The target is a bacterial Activator of HSP90 ATPase.

Target sequence: MSNQSEANNRTVTLKRTFNAPIKLVWEAWTHSEHIAQWWGPKGMNTKVIEHDFRVGGKWKYAMQMPDGNEFISDGVYLEIVKFEKICSSANFKPMTEGVEIQALFEENGDKTNFTFNVVHPTEEYCEQQTKMGIMNGWGSVFDRLGEFLEEK

Starting minibinder sequence: SIPPGERERLARAARRLIRDMERYVAGKKVEATDEEDIDESQRVIREFAAYNPAYEPARHAGRFAVVLYAILKSILRELEAM

The predicted pose of the binder on its target:
């Protein structure tokens, strides 16, 4: 039973502790060359089209299969608090639209506690997305981020 | 190489699964549950990979519909080109 189901019917929450200091984790989210190496589920390669890291700035990444199939993710940064929080609107067409993603960072000694929320427009949409495996999808993304951080 | 009968069966399964996923995201009802379609997608991908062990995308087939959809479309393209 997931804690996010009991606390908010519209929000899916994932948590990780990364074996990296908070500065390194933060830089993985803010440098486009880093984004390109870990963003997207395993099996897809990411190309950064836009990465205007400021409130009101747009981000846009193409996630590609080896055969050229391409999926676009994009959004607008809504809140940035250095070493604490990144919030943005997000679309992951064609499967997910109109969500808000929230990345929360907290120092844990020489490691980083990371909380990721996906806020859906309605409870019904959240349920639909959960049945499609979005927790597994984001889990794969953050496993990839963890691997990237440990290689640095 | 893949036997013609198996190729045809896998292609039909991939087409159905792709259609179901597209209908689901469009808000339409589908007959199979999401869990059944995820399980079947993984099975079709594994069966294709058994005939094509060099097909690397299959090793990333988890339970996320977006990845499964992308792999199934790729597999269908391969099957129809044979």
């Amino acid at each position: 039973m997931s804690n996010q189901s009991e606390a908010n019917n519209r929000t899916v929450t994932l948590k990780r502790t990364f074996n990296a200091p908070i500065k390194l984790v933060w830089e993985a989210w803010t440098h486009s060359e880093h984004i390109a190496q870990w963003w997207g589920p395993k099996g897809m390669n990411t190309k950064v089209i836009e990465h205007d890291f400021r409130v009101g700035g747009k981000w846009k990444y193409a996630m590609q299969m080896p055969d050229g199939n391409e999926f676009i993710s994009d959004g607008v940064y809504l809140e940035i608090v250095k070493f604490e929080k990144i919030c943005s609107s997000a679309n992951f067409k064609p499967m997910t639209e109109g969500v808000e993603i929230q990345a929360l960072f907290e120092e844990n000694g020489d490691k980083t506690n990371f909380t990721f929320n996906v806020v859906h427009p309605t409870e019904e949409y959240c349920e639909q997305q959960t049945k499609m495996g979005i927790m597994n999808g984001w889990g794969s993304v953050f496993d990839r981020l963890g691997e990237f951080l440990e290689e640095k | 190489s893949i036997p013609p009968g198996e190729r045809e069966r896998l292609a039909r399964a991939a087409r159905r699964l792709i259609r179901d996923m597209e209908r689901y995201v469009a808000g339409k009802k589908v007959e199979a549950t999401d869990e059944e379609d995820i399980d079947e997608s993984q099975r079709v991908i594994r069966e294709f990979a058994a005939y094509n062990p060099a097909y690397e995308p299959a090793r990333h087939a988890g339970r996320f519909a977006v990845v499964l959809y992308a792999i199934l479309k790729s597999i269908l393209r391969e099957l129809e080109a044979m």

All structures and binding effects described here come from computation, and none has been measured.

Round 1 makes the replacement p.Arg63Leu in the starting design, which serves as the parent until a variant outranks it. The binder's Arg63 sits in a loop and only grazes target Met132, Gly133 and Asn136. With p.Arg63Leu, the predicted affinity of the binder for the target falls. The variant cannot be placed on the target with confidence, and the arginine's faint contacts do not explain the loss. The parent is kept.

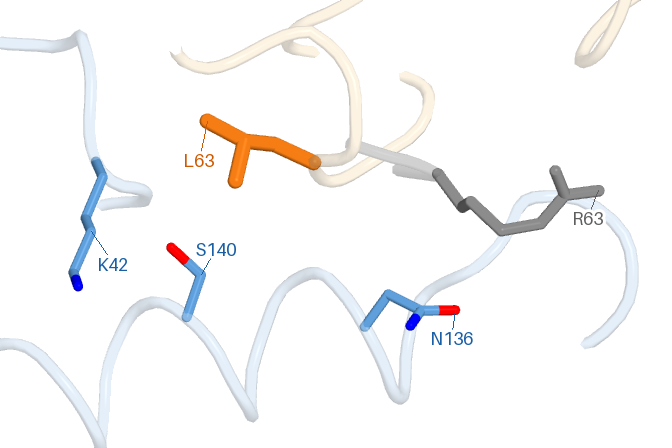
Close-up of p.Arg63Leu laid onto the parent's pose, with the old side chain in gray, the new one in orange, and target Lys42, Asn136 and Ser140 in blue. The close-ups each come from a single predicted structure, whose polar contacts are dashed; a bond that most other predictions lack is treated as absent in the text.

Round 2 is p.Arg77Lys, in binder helix 4. The arginine forms a salt bridge with target Asp67 and a hydrogen bond to its backbone. The model says p.Arg77Lys leaves the interface about as strong as before. Lysine keeps the backbone hydrogen bond and rests against Asp67 without the salt bridge, which suggests that the charge pair is dispensable. The parent retains Arg77.

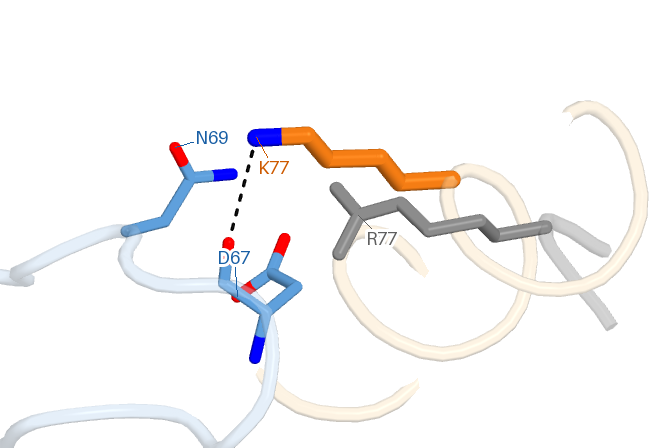
Close-up of p.Arg77Lys with target Asp67 and Asn69.

Round 3 is p.Phe64Gln. The ring of this binder loop residue lies against target Pro41, Gly133, Ile134 and Gly137. My read on the prediction for p.Phe64Gln: probably a loss in affinity. No reliable binding pose emerges. Glutamine may give up the ring's nonpolar contacts while still taking up room close to the target backbone, and it is not carried forward.

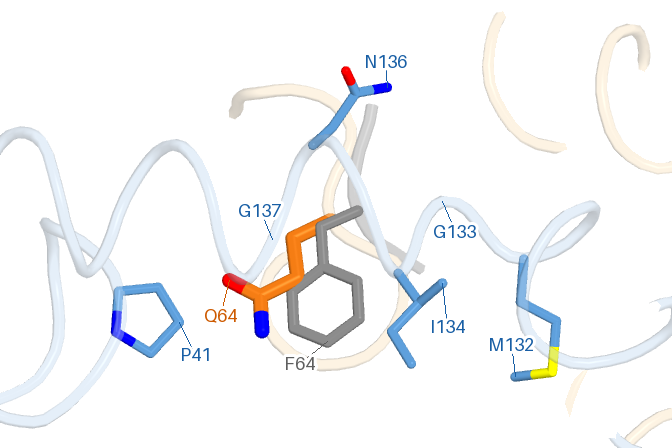
Close-up of p.Phe64Gln with target Pro41, Gly133, Ile134 and Gly137 among the residues drawn.

Round 4 tries p.Ala65Lys at the start of binder helix 4. The alanine nestles against target Met132, and their backbones share a hydrogen bond. Against the target, the p.Ala65Lys variant is predicted to perform worse than the parent. Its placement is uncertain. A bond between backbones requires a close approach, which a long, charged side chain probably hinders. The binder keeps Ala65.

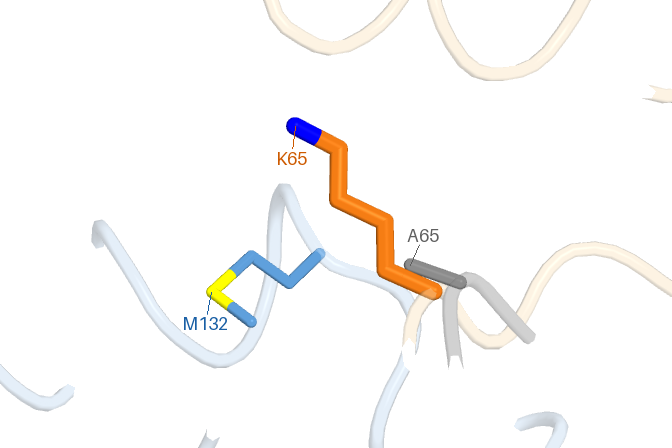
Close-up of p.Ala65Lys with target Met132.

Round 5 is p.Ala70Asp, further along binder helix 4, where the alanine's methyl group meets target Met65 and Phe71. With p.Ala70Asp, the computed affinity falls sharply. The model finds no convincing arrangement of the two chains. The likely cause is the cost of stripping water from a carboxylate and pressing it against two nonpolar side chains. The replacement is dropped.

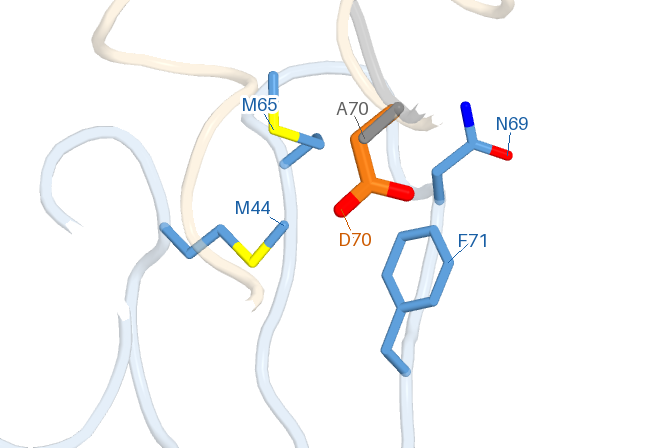
Close-up of p.Ala70Asp laid onto the parent's pose, with target Met44, Met65, Asn69 and Phe71.

Round 6 is p.Tyr69Phe, also in binder helix 4. The tyrosine leans on target Phe71 and Met95. The model says p.Tyr69Phe greatly weakens the interface with the target. The complex is no longer well defined. Only the hydroxyl has been removed, so that group seems to matter, although no hydrogen bond from it to the target is seen and the contacts leave the size of the loss unexplained. The parent stands.

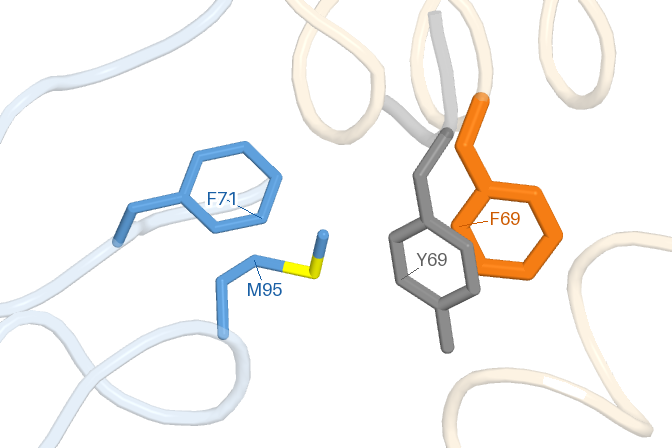
Close-up of p.Tyr69Phe with target Phe71 and Met95.

Round 7, p.Tyr69Met, puts a flexible chain in place of the same binder ring beside target Phe71 and Met95. Here's my read on p.Tyr69Met: probably a loss in predicted affinity. The methionine finds no lasting partner, and the binder shifts. Binder Glu56 and His60 reach target Lys42 and Pro41, respectively, and binder Arg63 gains a backbone hydrogen bond with target Met132, but binder Tyr24 loses its hold on target Gln128 and Met132. Tyrosine at position 69 may help set the binder's orientation, and it stays.

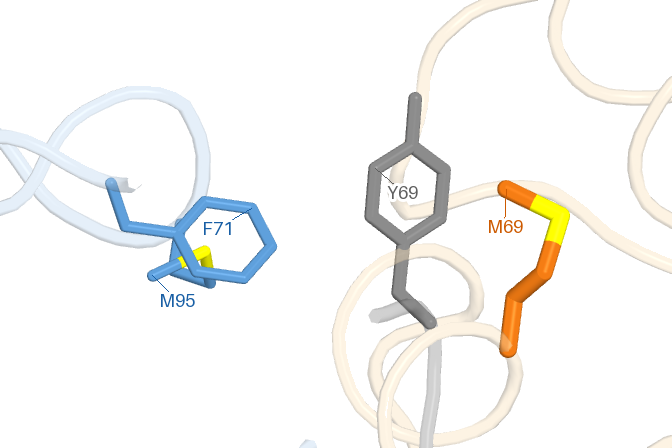
Close-up of p.Tyr69Met with target Phe71 and Met95.

Round 8 is p.Arg63Met, at the binder loop position that brushes target Met132, Gly133 and Asn136. In the model, the p.Arg63Met variant performs worse against the target than the parent. It yields no dependable pose and is set aside. Both nonpolar replacements thus fare poorly in the starting loop, for reasons the contacts do not reveal.

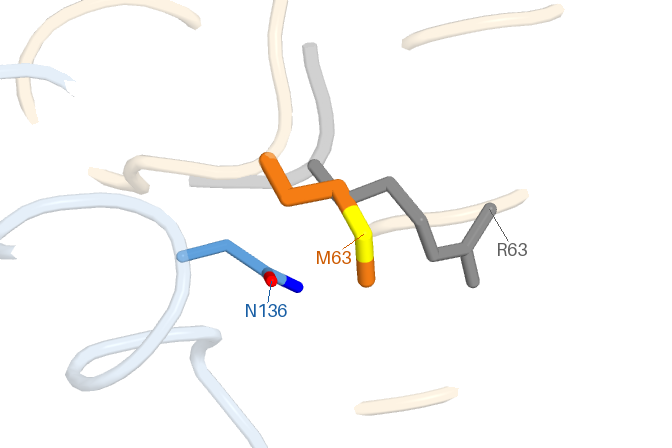
Close-up of p.Arg63Met with target Asn136.

Round 9 makes p.Ser41Ala in binder helix 2, where the serine has no persistent contact with the target. With p.Ser41Ala, the predicted affinity stays about where it was. Alanine does not engage the target either, so the lost hydroxyl probably has little bearing on the interface. The parent is unchanged.

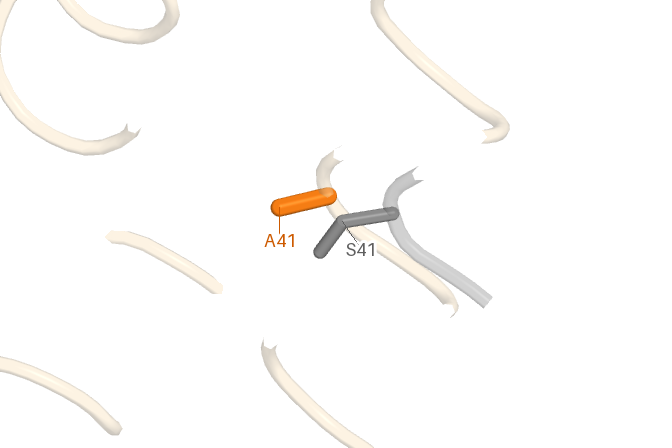
Close-up of p.Ser41Ala, with no target residue near enough to be drawn.

Round 10 is p.Tyr24Ser, in binder helix 1. The tyrosine lies against target Gln128 and Met132, and its backbone forms a hydrogen bond to Gln128. The model says p.Tyr24Ser leaves the strength of the interface essentially intact. Serine preserves that bond, and binder Ile38 now meets target Met132, perhaps making up for the missing ring. The parent keeps Tyr24.

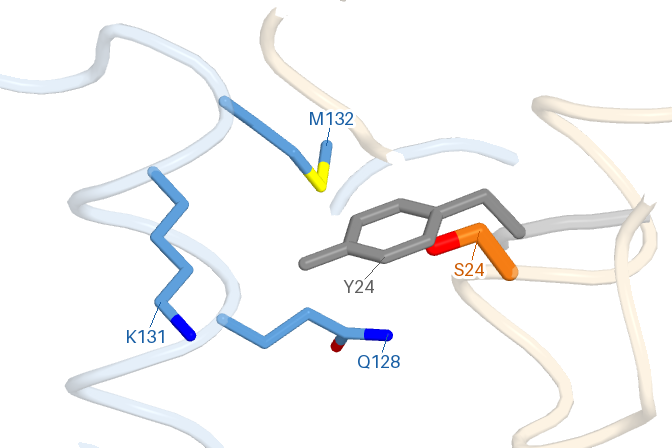
Close-up of p.Tyr24Ser with target Gln128, Lys131 and Met132.

Round 11 is p.Phe64Ser, which removes the binder loop's ring from target Pro41, Gly133, Ile134 and Gly137. My read on the prediction for p.Phe64Ser: probably a gain in affinity. Serine only skims target Met132, Gly133, Asn136 and Gly137, but contacts appear elsewhere. Binder Tyr55, Glu56 and Pro57 reach target Pro66, Gly43 and Met44, respectively, while binder His60 leaves target Gly43. Since glutamine fares worse here, small size is a likelier explanation than polarity: a short side chain may let the loop and the neighboring helix 3 settle more comfortably. This variant becomes the parent.

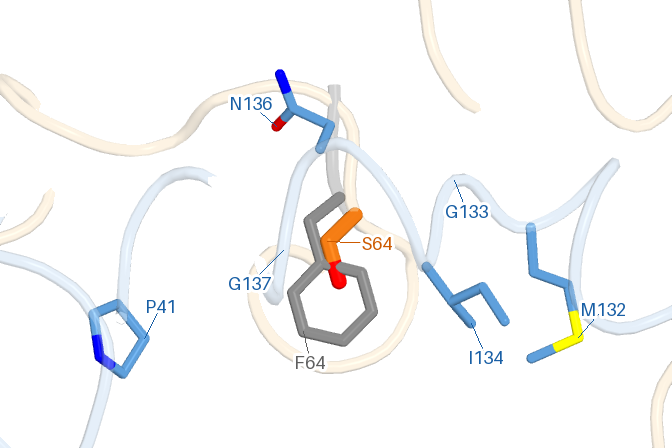
Close-up of p.Phe64Ser with target Pro41, Met132, Gly133, Ile134, Asn136 and Gly137.

Round 12 applies p.Tyr69Met to the new parent, whose Tyr69 touches target Pro94 as well as Phe71 and Met95. Against the target, this variant is predicted to perform far worse than the parent. No trustworthy pose is found. Methionine presumably cannot stand in for the rigid, hydroxyl-bearing ring with either version of the loop, and the tyrosine remains.

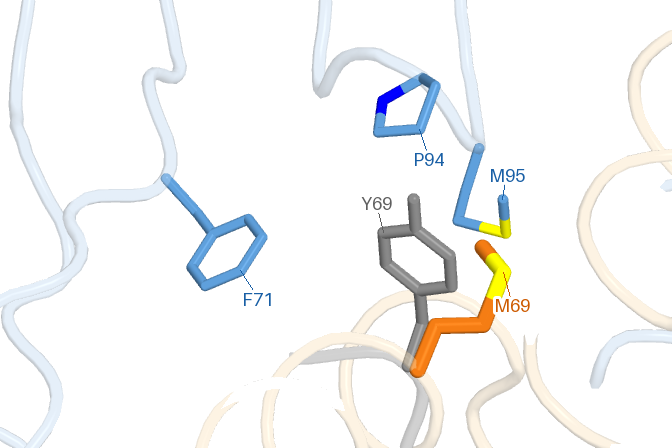
Close-up of p.Tyr69Met laid onto the parent's pose, with target Phe71, Pro94 and Met95.

Round 13 is p.Lys73Gly, in binder helix 4, where the lysine rests on target Phe71. With p.Lys73Gly, the expected affinity is about unchanged. Glycine has no stable contact with the target. Binder Pro57 also loses touch with target Met65, and binder Arg77 loses a hydrogen bond to target Asn69. These contacts appear to be secondary, since they go at no clear cost. The parent retains Lys73.

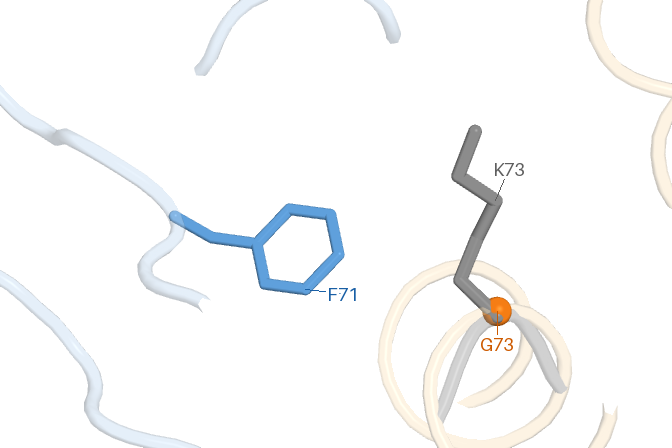
Close-up of p.Lys73Gly with target Phe71.

Round 14 tries p.Tyr69Val at the binder residue facing target Phe71, Pro94 and Met95. The model says p.Tyr69Val severely weakens the interface. The binder's position on the target is left unresolved. Valine is probably too short to span this patch, and like phenylalanine and methionine it lacks the hydroxyl. It is not carried forward.

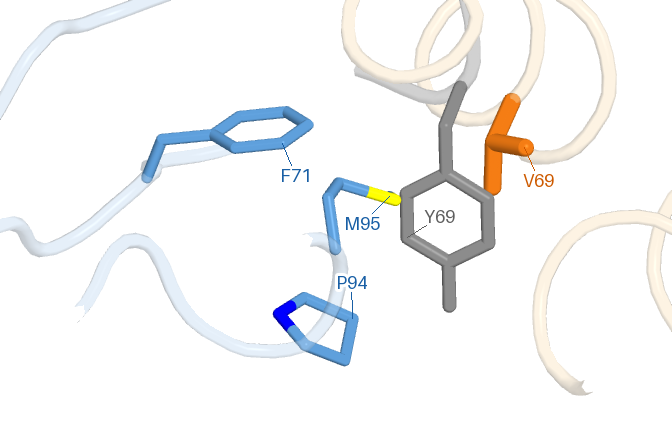
Close-up of p.Tyr69Val with target Phe71, Pro94 and Met95.

Round 15 is p.Val25Phe, in binder helix 1. The valine sits against two target methionines, Met95 and Met132. Here's my read on p.Val25Phe: probably a large loss in predicted affinity. The model cannot seat this variant reliably. Both side chains are nonpolar, so the likely problem is bulk, with the ring crowding a space that fits valine. The binder keeps Val25.

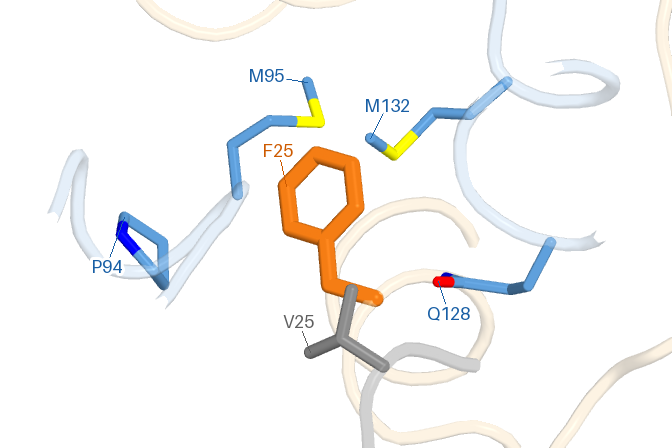
Close-up of p.Val25Phe with target Pro94, Met95, Gln128 and Met132.

Round 16 applies p.Arg63Leu to the parent carrying Ser64. Here the binder's arginine lies against target Asn136 and makes a backbone hydrogen bond to it. Against the target, the p.Arg63Leu variant is predicted to perform better than the parent. Leucine stays against Asn136 without that bond. Binder Tyr24 gains a hydrogen bond to the backbone of target Gln128, and binder Ala61 meets target Pro41. Binder Pro57 trades target Met44 and Met65 for Gly43, which binder Glu56 no longer touches.

The same replacement ranks worse in round 1, and the two parents differ only at position 64. The effect of leucine therefore depends on its neighbor, possibly because serine lets the loop sit in a way that phenylalanine prevents. The variant with p.Arg63Leu + p.Phe64Ser becomes the parent.

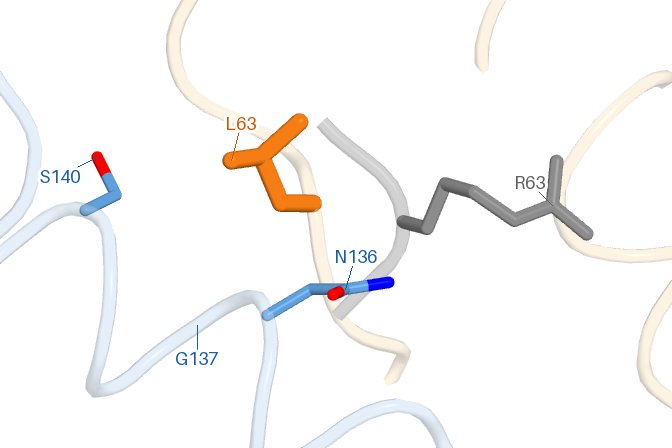
Close-up of p.Arg63Leu with target Asn136, Gly137 and Ser140.

Round 17 is p.Asp34Pro, in binder helix 2. The aspartate touches target Lys131 without forming a salt bridge. With p.Asp34Pro, the predicted affinity of the binder for the target rises. Proline keeps the contact with Lys131, and binder Val67 picks up one with target Met63. The proline ring may suit the lysine's hydrocarbon stem, or it may stiffen this part of the binder. The replacement joins the other two in the new parent.

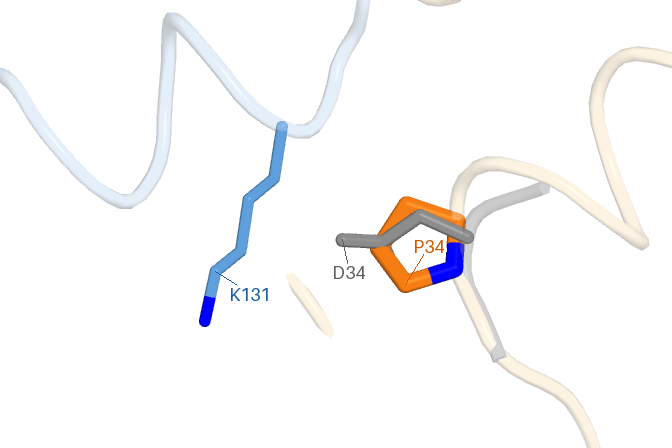
Close-up of p.Asp34Pro with target Lys131.

Round 18 is p.Arg77Ser, in binder helix 4. In this parent the arginine forms a salt bridge with target Asp67 and lies along target Asn69. The model says p.Arg77Ser leaves the interface about equally strong. Serine forms a hydrogen bond to Asp67, and binder Ile71 comes against target Met65. As with lysine, a hydrogen bond seems to serve about as well as the salt bridge. The parent is kept.

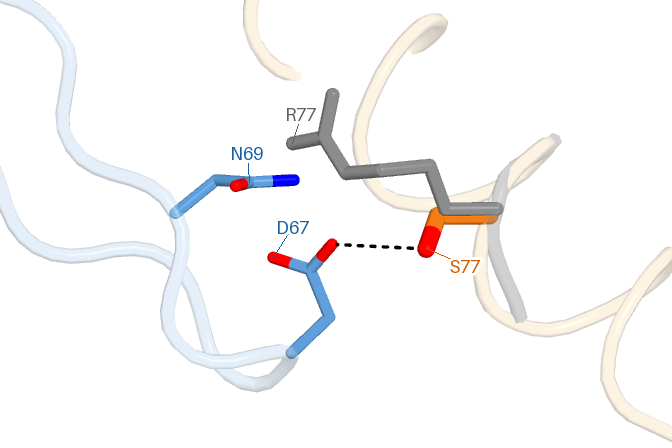
Close-up of p.Arg77Ser with target Asp67 and Asn69.

Round 19 makes p.Ala50Arg in binder helix 2, at a residue with no regular partner on the target. In the model, the p.Ala50Arg variant performs on par with the parent. Arginine finds no partner either, so its added bulk and charge probably lie clear of the interface. The binder keeps Ala50.

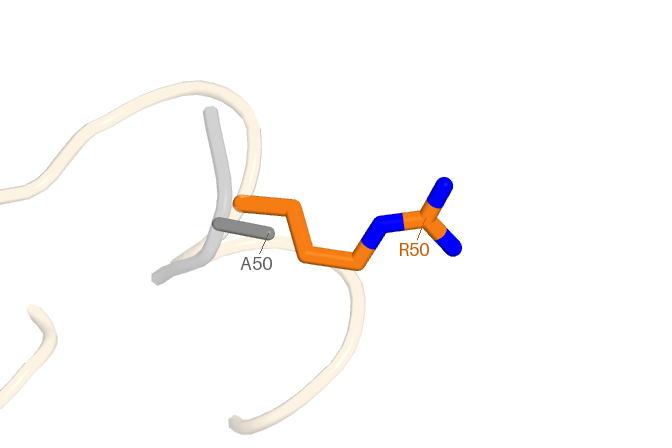
Close-up of p.Ala50Arg, with no target residue near enough to be drawn.

The best design overall is p.Asp34Pro + p.Arg63Leu + p.Phe64Ser. It ranks far above the starting design in predicted binding, and its interface is modelled with confidence.

Final sequence: SIPPGERERLARAARRLIRDMERYVAGKKVEATPEEDIDESQRVIREFAAYNPAYEPARHAGLSAVVLYAILKSILRELEAM

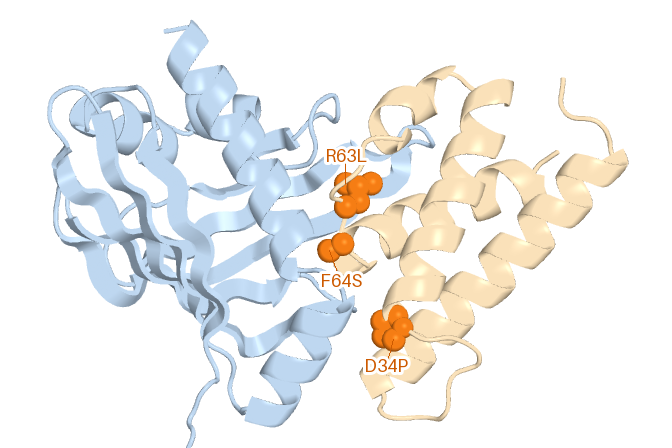
The whole final complex, with the target in pale blue, the binder in pale orange, and the side chains of p.Asp34Pro + p.Arg63Leu + p.Phe64Ser as orange spheres.

For this target, the predictions favor a binder that fits closely over the nonpolar surface formed by target Met65, Phe71, Pro94, Met95 and Met132. Binder helix 4 carries much of that fit, with alanine at 65 for the backbone bond to target Met132, alanine at 70 against target Phe71, and tyrosine at 69 against target Pro94 and Met95. A compact valine at binder position 25 adds to it from helix 1. In the binder loop, the predictions favor a small serine at 64 and, once that is present, leucine at 63. They also favor proline at binder position 34, opposite target Lys131.

Other binder positions look more forgiving. Arginine, lysine and serine at 77 each offer target Asp67 a polar partner, and the replacements tried at 24, 41, 50 and 73 make little predicted difference. The changes to avoid in the binder, according to the predictions, are a long or charged side chain in place of Ala65 or Ala70, an aromatic ring at 25, glutamine at 64, leucine or methionine at 63 beside Phe64, and the loss of Tyr69, even to phenylalanine.